Q: The target is thioredoxin from Natronomonas: MSVTLKDFYADWCGPCKTQDPILEELAEDYPDVEFDKVDVDSEQDVANEYQVRSLPTLIVENDQGVVERFVGVTQRDDLETALGDAGA

The starting minibinder is: GKKKYSKEEAKEIFMKAAEEVAKEMGWDPKFYEKIADKIEKAVNKLSEEKLNELIDKAKKEIAKEEGVDEVGENFLQHPFFILRTIMSYIKQNQ

A model of the two together, with the target as the first chain:
């Protein structure tokens, strides 16, 4: 089962700066998870596909689809639960 | 729509969108001021025609998201798309 965490962000998103270190630390403990940063300014089609309308938006997904969606700064514990549910 | 906005109206549209997104996303006031300053400087340098092109681009994105052919004044209820439009333009033209 392939697990991805998509981080939808923009340079004009203040709270995204708070989210970044949380994801960096999480990634160290989940080397088999793909952490995919999506810039909503340059990848607008992807952001629209996932219906992103607020930032940051974090999406945990696997081969079967979206497992969990978070809007706003999301703490490690909630992300770990979603990663486990996705098969990580 | 076909409505043409004055430069002053267009400035208010983009500045209001930034304010609404900042409130919704809980931005730090100093960070908001930095972004608002960027938008104001960009709007002041752009022609009325260019500002209307950007508003029309935002309207097209909103219409597509809503599944309709076009939107009227209700596009103002979608500040995320309005803000992304001007900030994406600023980024590409720095």
């Amino acid at each position: 089962m392939s697990v991805t965490l998509k981080d939808f962000y923009a340079d004009w998103c203040g709270p995204c700066k708070t989210q970044d270190p949380i994801l960096e630390e999480l990634a160290e403990d989940y080397p088999d998870v793909e952490f995919d940063k999506v810039d909503v300014d340059s990848e607008q089609d992807v952001a629209n596909e996932y219906q992103v309308r607020s930032l940051p938006t974090l999406i945990v997904e696997n081969d079967q689809g979206v497992v969990e969606r978070f809007v706003g700064v999301t703490q490690r514990d909630d992300l770990e639960t979603a990663l486990g549910d996705a098969g990580a | 729509g076909k409505k043409k906005y004055s430069k002053e109206e267009a400035k208010e549209i983009f500045m209001k969108a930034a304010e609404e997104v900042a409130k919704e996303m809980g931005w730090d006031p100093k960070f908001y001021e930095k972004i608002a300053d960027k938008i104001e400087k960009a709007v002041n340098k752009l022609s009325e025609e260019k500002l209307n092109e950007l508003i029309d681009k935002a309207k097209k994105e909103i219409a597509k998201e809503e599944g309709v052919d076009e939107v009227g004044e209700n596009f103002l209820q979608h500040p995320f798309f309005i803000l992304r439009t001007i900030m994406s333009y600023i980024k590409q033209n720095q």

A: Every structure and binding outcome discussed here comes from prediction, not from measurement.

Q: Does changing the binder's methionine 25 to histidine make it a weaker binder?

A: Yes, it is predicted to be weaker. Met25, on the first helix, rests against the target's Ser54 and Leu55. Histidine keeps touching Ser54 and adds a hydrogen bond to it, but loses Leu55. The new bond apparently does not make up for exchanging a greasy side chain for a more polar one. The starting design remains the running best.

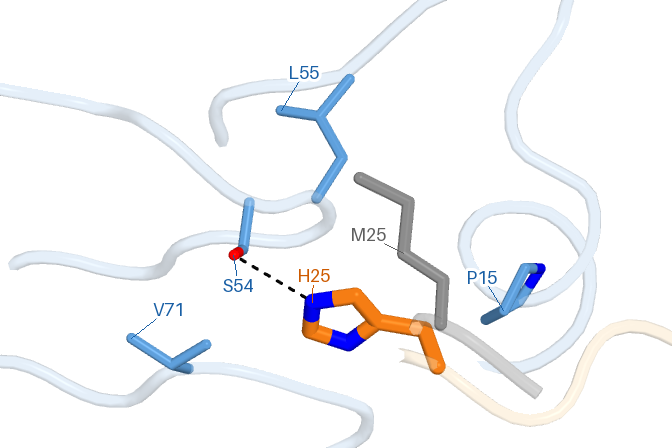
Methionine 25 to histidine, with the old side chain gray, the new one orange, and target residues including Ser54 and Leu55 blue. Dashes in these pictures mark polar contacts in a single prediction; the text follows the consensus of the predictions, so the two can differ.

Q: Is the mutant with binder arginine 84 to glutamine an upgrade or a downgrade?

A: A large predicted downgrade. From the fifth helix, Arg84 lies along the target's Trp12, Val40 and Gln44 and hydrogen bonds to Asn48. Glutamine holds on to Trp12 and bonds to the backbone of Val40, but gives up Gln44 and Asn48. Shorter and uncharged, it probably cannot span the same stretch of surface.

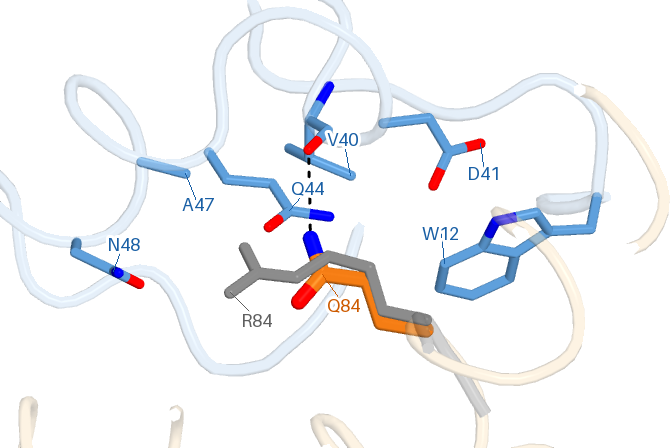
Arginine 84 to glutamine, near the target's Trp12, Val40, Gln44 and Asn48.

Q: Can you tell me whether binder glutamate 61 to lysine damages the interface?

A: Yes, predicted binding suffers badly. Glu61, on the third helix, hydrogen bonds to the target's Asn48, whereas lysine bonds to Gln44 instead. A carboxylate accepts hydrogen bonds and lysine's amine donates them, so the two are not interchangeable. Losing Asn48, reversing the charge, or both could account for the drop.

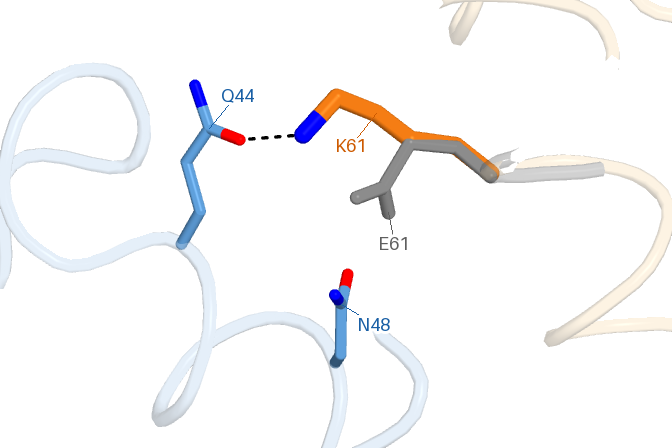
Glutamate 61 to lysine, beside the target's Gln44 and Asn48.

Q: True or false: binder glutamate 65 to valine strengthens binding.

A: True, modelled binding improves. Glu65, also on the third helix, leans on the target's Arg53 and forms a salt bridge with it. Valine gives that up and sits against Asn48, while the binder's Phe80 picks up the target's Val52. An exposed salt bridge competes with water and can be worth little, so the new packing may be the better bargain. This mutant becomes the running best.

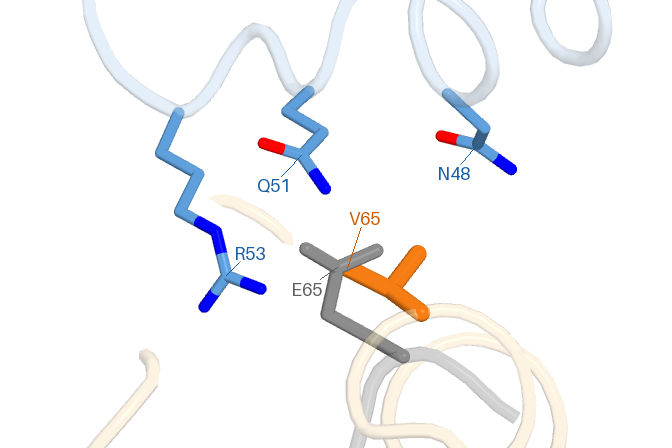
Glutamate 65 to valine, with the target's Asn48, Gln51 and Arg53.

Q: With Val65 in place, does binder phenylalanine 31 to aspartate reduce binding?

A: No, binding is expected to hold about level. Phe31, on the second helix, covers the target's Trp12, Cys13 and Gly14. Aspartate touches only Gly14, and the binder's Phe80 also slips off the target's Val52 and Ser54. The contacts do not explain why this costs so little, but the ring seems dispensable. The running best keeps Phe31.

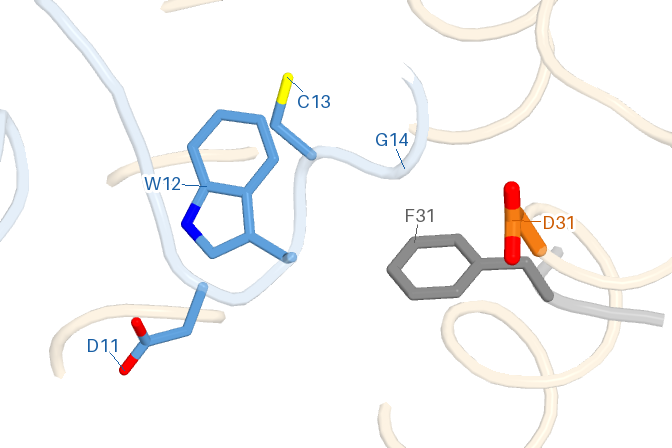
Phenylalanine 31 to aspartate, next to the target's Trp12, Cys13 and Gly14.

Q: Does phenylalanine 81 to asparagine make the binder weaker?

A: Yes, much weaker in the prediction. Phe81, on the binder's fifth helix, lies against the target's Arg53, and asparagine makes no lasting contact with the target. An aromatic face suits arginine's flat, positively charged tip and the carbon chain behind it. A small amide probably offers too little of that kind of surface.

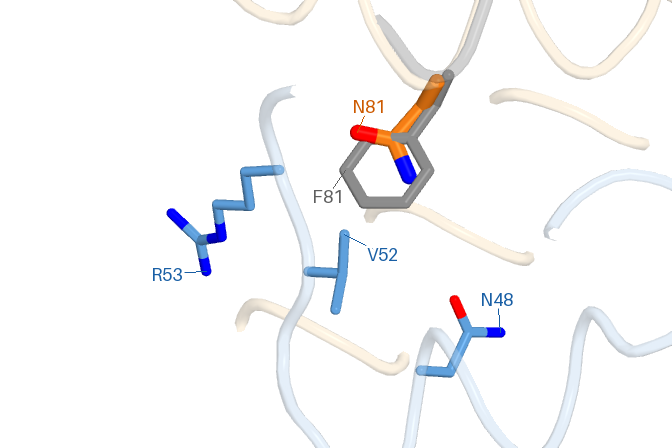
Phenylalanine 81 to asparagine, near the target's Val52 and Arg53.

Q: And is binder phenylalanine 81 to glutamine an upgrade or a downgrade?

A: A steep downgrade, as computed. Glutamine is one carbon longer than asparagine, yet it only grazes the target's Val52 and Arg53, where the ring sat firmly on Arg53. Extra reach does not appear to replace a broad nonpolar face.

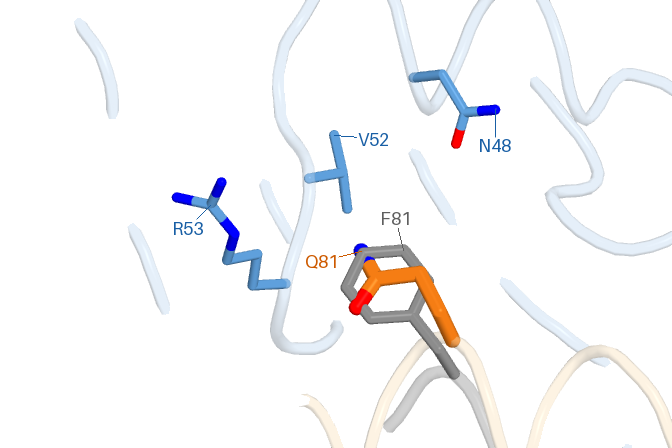
Phenylalanine 81 to glutamine, shown with the target's Asn48, Val52 and Arg53.

Q: Would binder arginine 84 to valine damage the interface?

A: Yes, binding is predicted to suffer heavily. Valine still touches the target's Trp12 and Gln44, but loses Val40 and the hydrogen bond to Asn48. The binder's Ser88 gains a bond to the backbone of the target's Asp41, which does not rescue the mutant. As with glutamine here, the missing reach to Asn48 is a plausible cause.

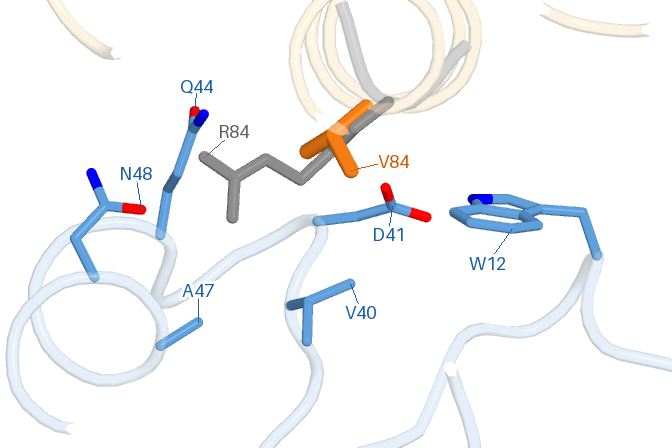
Arginine 84 to valine, among the target's Trp12, Val40, Asp41, Gln44 and Asn48.

Q: True or false: binder tryptophan 27 to glutamine strengthens binding.

A: True, predicted binding improves. Trp27, in a loop, rests on the target's Trp12 and Pro15. Glutamine instead hydrogen bonds to the backbone of Trp12 and Gly14, suggesting that this spot suits a slim polar group better than a bulky ring.

Other contacts shift too. The binder's Met25 leaves the target's Leu55 and gains Trp12, its Phe31 reaches Lys17, and its Ser88 bonds to the backbone of Asp41, so the benefit may be spread around. This is the new running best, carrying Gln27 and Val65.

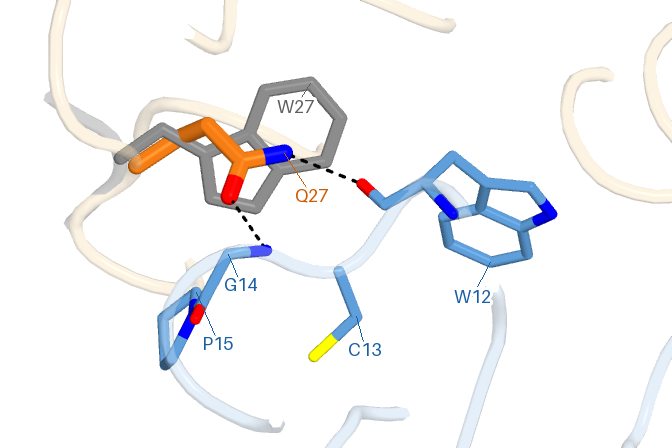
Tryptophan 27 to glutamine, alongside the target's Trp12, Cys13, Gly14 and Pro15.

Q: Does binder serine 88 to tyrosine reduce binding?

A: No, modelled binding stays about the same. Ser88, on the fifth helix, touches the target's Asp41 and hydrogen bonds to its side chain and backbone, as well as to Gln44. Tyrosine loses those bonds and simply lies against Asp41. Either the ring compensates or the bonds contribute little. Serine stays in the running best.

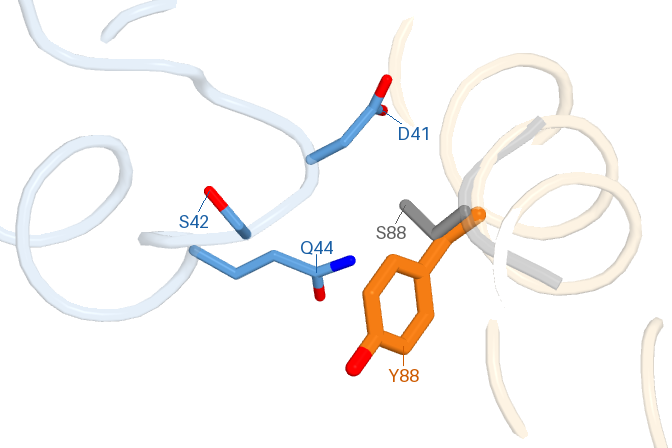
Serine 88 to tyrosine, by the target's Asp41, Ser42 and Gln44.

Q: Does glutamate 61 to aspartate make the binder weaker?

A: No, predicted binding is essentially unchanged. Aspartate preserves the hydrogen bond to the target's Asn48 and also nestles against that residue. Elsewhere gains and losses are mixed: the binder's Val65 meets the target's Gln51, for instance, while its Arg84 leaves Trp12. Set beside the lysine mutant, this suggests that an acidic partner for Asn48 matters more than its exact length. Glu61 is retained.

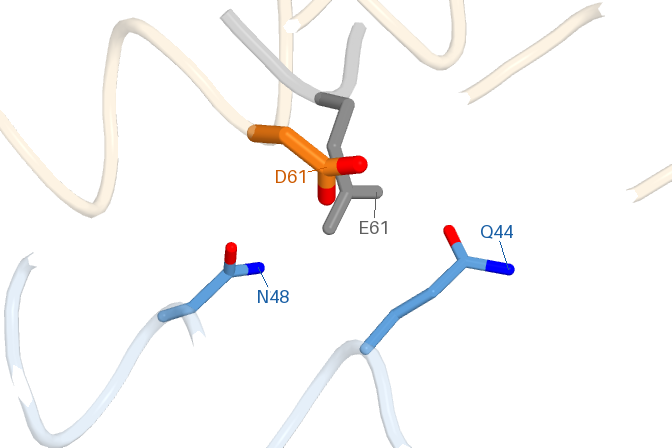
Glutamate 61 to aspartate, with the target's Gln44 and Asn48.

Q: Is binder phenylalanine 81 to glutamate an upgrade or a downgrade?

A: A downgrade, by the prediction. Although its charge complements the target's Arg53, glutamate only brushes the residue that the ring leaned on, and no salt bridge forms. The binder's Arg84 also loses the target's Trp12. Like the two amides, the acid seems unable to stand in for aromatic packing.

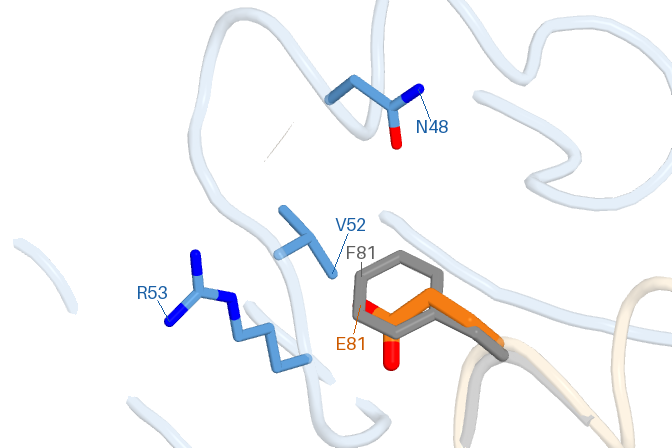
Phenylalanine 81 to glutamate, close to the target's Val52 and Arg53.

Q: Can you say whether binder phenylalanine 80 to leucine damages the interface?

A: Yes, the computed damage is large. Phe80, on the fifth helix, touches the target's Trp12 and the loop formed by Val52, Arg53, Ser54 and Leu55. Leucine keeps all of these except Val52, while the binder's Phe31 comes away from the target's Cys13, Gly14 and Lys17. Similar losses were tolerated in the Asp31 mutant, so they hardly explain the drop. Leucine may simply fill the space less well than a flat ring.

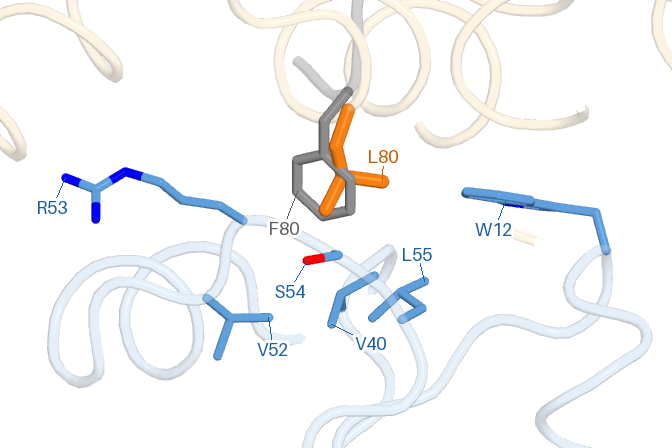
Phenylalanine 80 to leucine, amid the target's Trp12, Val52, Arg53, Ser54 and Leu55.

Q: True or false: binder methionine 25 to tryptophan strengthens binding.

A: False; binding is predicted to be essentially unchanged. In the running best, Met25 touches the target's Trp12, Cys13 and Pro15. Tryptophan keeps these, extends to Ser54 and Leu55, and hydrogen bonds to Ser54. The site evidently has room for a large, mostly nonpolar side chain, but more contacts need not mean a better design. Met25 stays.

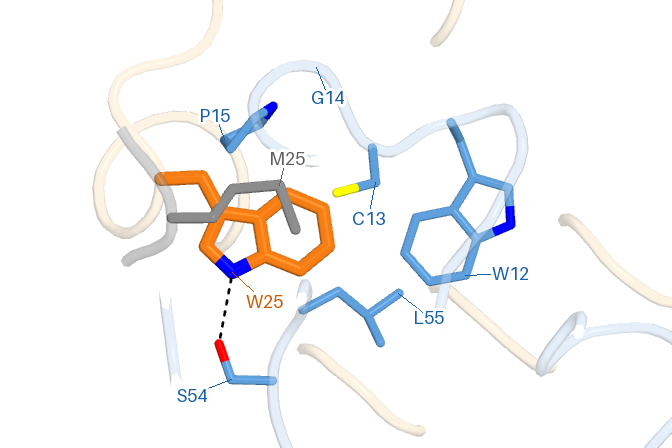
Methionine 25 to tryptophan, with the target's Trp12, Cys13, Pro15, Ser54 and Leu55.

Q: Does binder arginine 84 to lysine reduce binding?

A: Yes, it is expected to reduce it. Lysine retains the positive charge and the packing on the target's Trp12 and Val40, but loses Gln44 and the hydrogen bond to Asn48. Glutamine, valine and lysine all forfeit that bond, which suggests that arginine's length and its forked, hydrogen-bonding tip matter beyond charge alone.

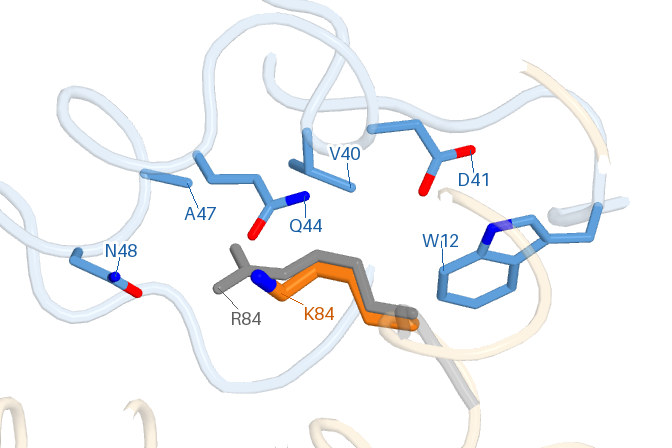
Arginine 84 to lysine, near the target's Trp12, Val40, Gln44 and Asn48.

Q: Does phenylalanine 80 to threonine make the binder weaker?

A: Yes, far weaker as modelled. Small, polar threonine makes only glancing contact with the target's Trp12 and Arg53, and none with Val52, Ser54 or Leu55. The binder's Val21, Met25 and Val65 pick up the target's Trp12, Leu55 and Arg53 respectively, without repairing the loss. Together with leucine, this points to a need for phenylalanine's size and shape.

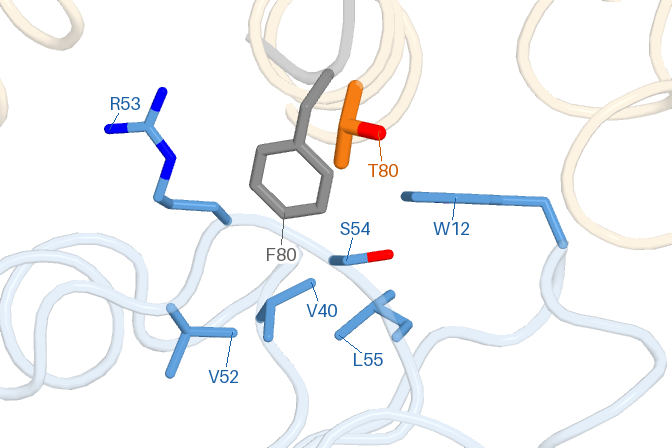
Phenylalanine 80 to threonine, between the target's Trp12 and its loop from Val52 to Leu55.

Q: Is binder isoleucine 35 to valine an upgrade or a downgrade?

A: Neither; the prediction is a sideways move. Ile35, on the second helix, touches the target's Trp12, and valine does too, although the binder's Arg84 loses its own contact with that ring. A branched nonpolar side chain one carbon smaller seems sufficient. The running best keeps Ile35.

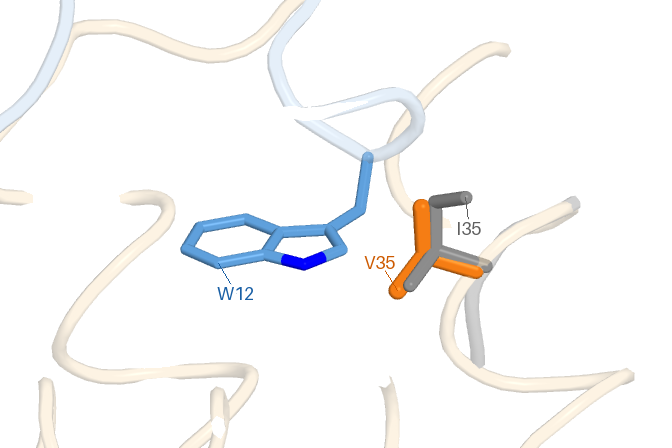
Isoleucine 35 to valine, against the target's Trp12.

Q: Which design is best overall?

A: The one with glutamate 65 to valine and tryptophan 27 to glutamine. It is predicted to bind far better than the starting design, and its interface is modelled with confidence. Its sequence is: GKKKYSKEEAKEIFMKAAEEVAKEMGQDPKFYEKIADKIEKAVNKLSEEKLNELIDKAKKEIAKVEGVDEVGENFLQHPFFILRTIMSYIKQNQ

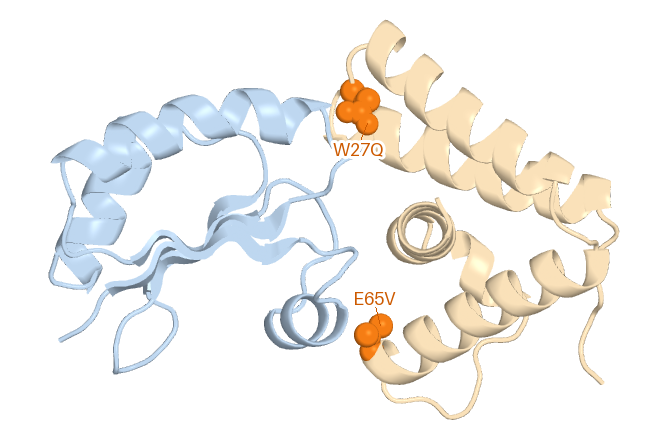
The whole final complex, with the target pale blue, the binder pale orange and the side chains that differ from the start as orange spheres.

Q: What does this target want from a binder?

A: The predictions favor a largely nonpolar cradle for the target's Trp12, built from the binder's Met25, Phe31, Ile35, Phe80, Leu83, Arg84 and Met87. The most demanding positions are on the fifth helix: phenylalanine at 80 to bridge Trp12 and the loop from Val52 to Leu55, phenylalanine at 81 against Arg53, and arginine at 84 to reach Asn48.

Around that core, they favor an acid at binder position 61 and valine at 65, both meeting the target's Asn48, and glutamine at 27 to bond with the backbone of Trp12 and Gly14. Binder positions 31, 35 and 88 tolerate the substitutions tried, and 25 accepts methionine or tryptophan. Salt bridges join the binder's Glu66 to the target's Arg53 and its Lys91 to Asp11 and Asp39, but their worth is untested.

The predictions argue against smaller side chains at binder position 80, polar ones at 81, replacing Arg84 even with lysine, and putting lysine at 61 or histidine at 25.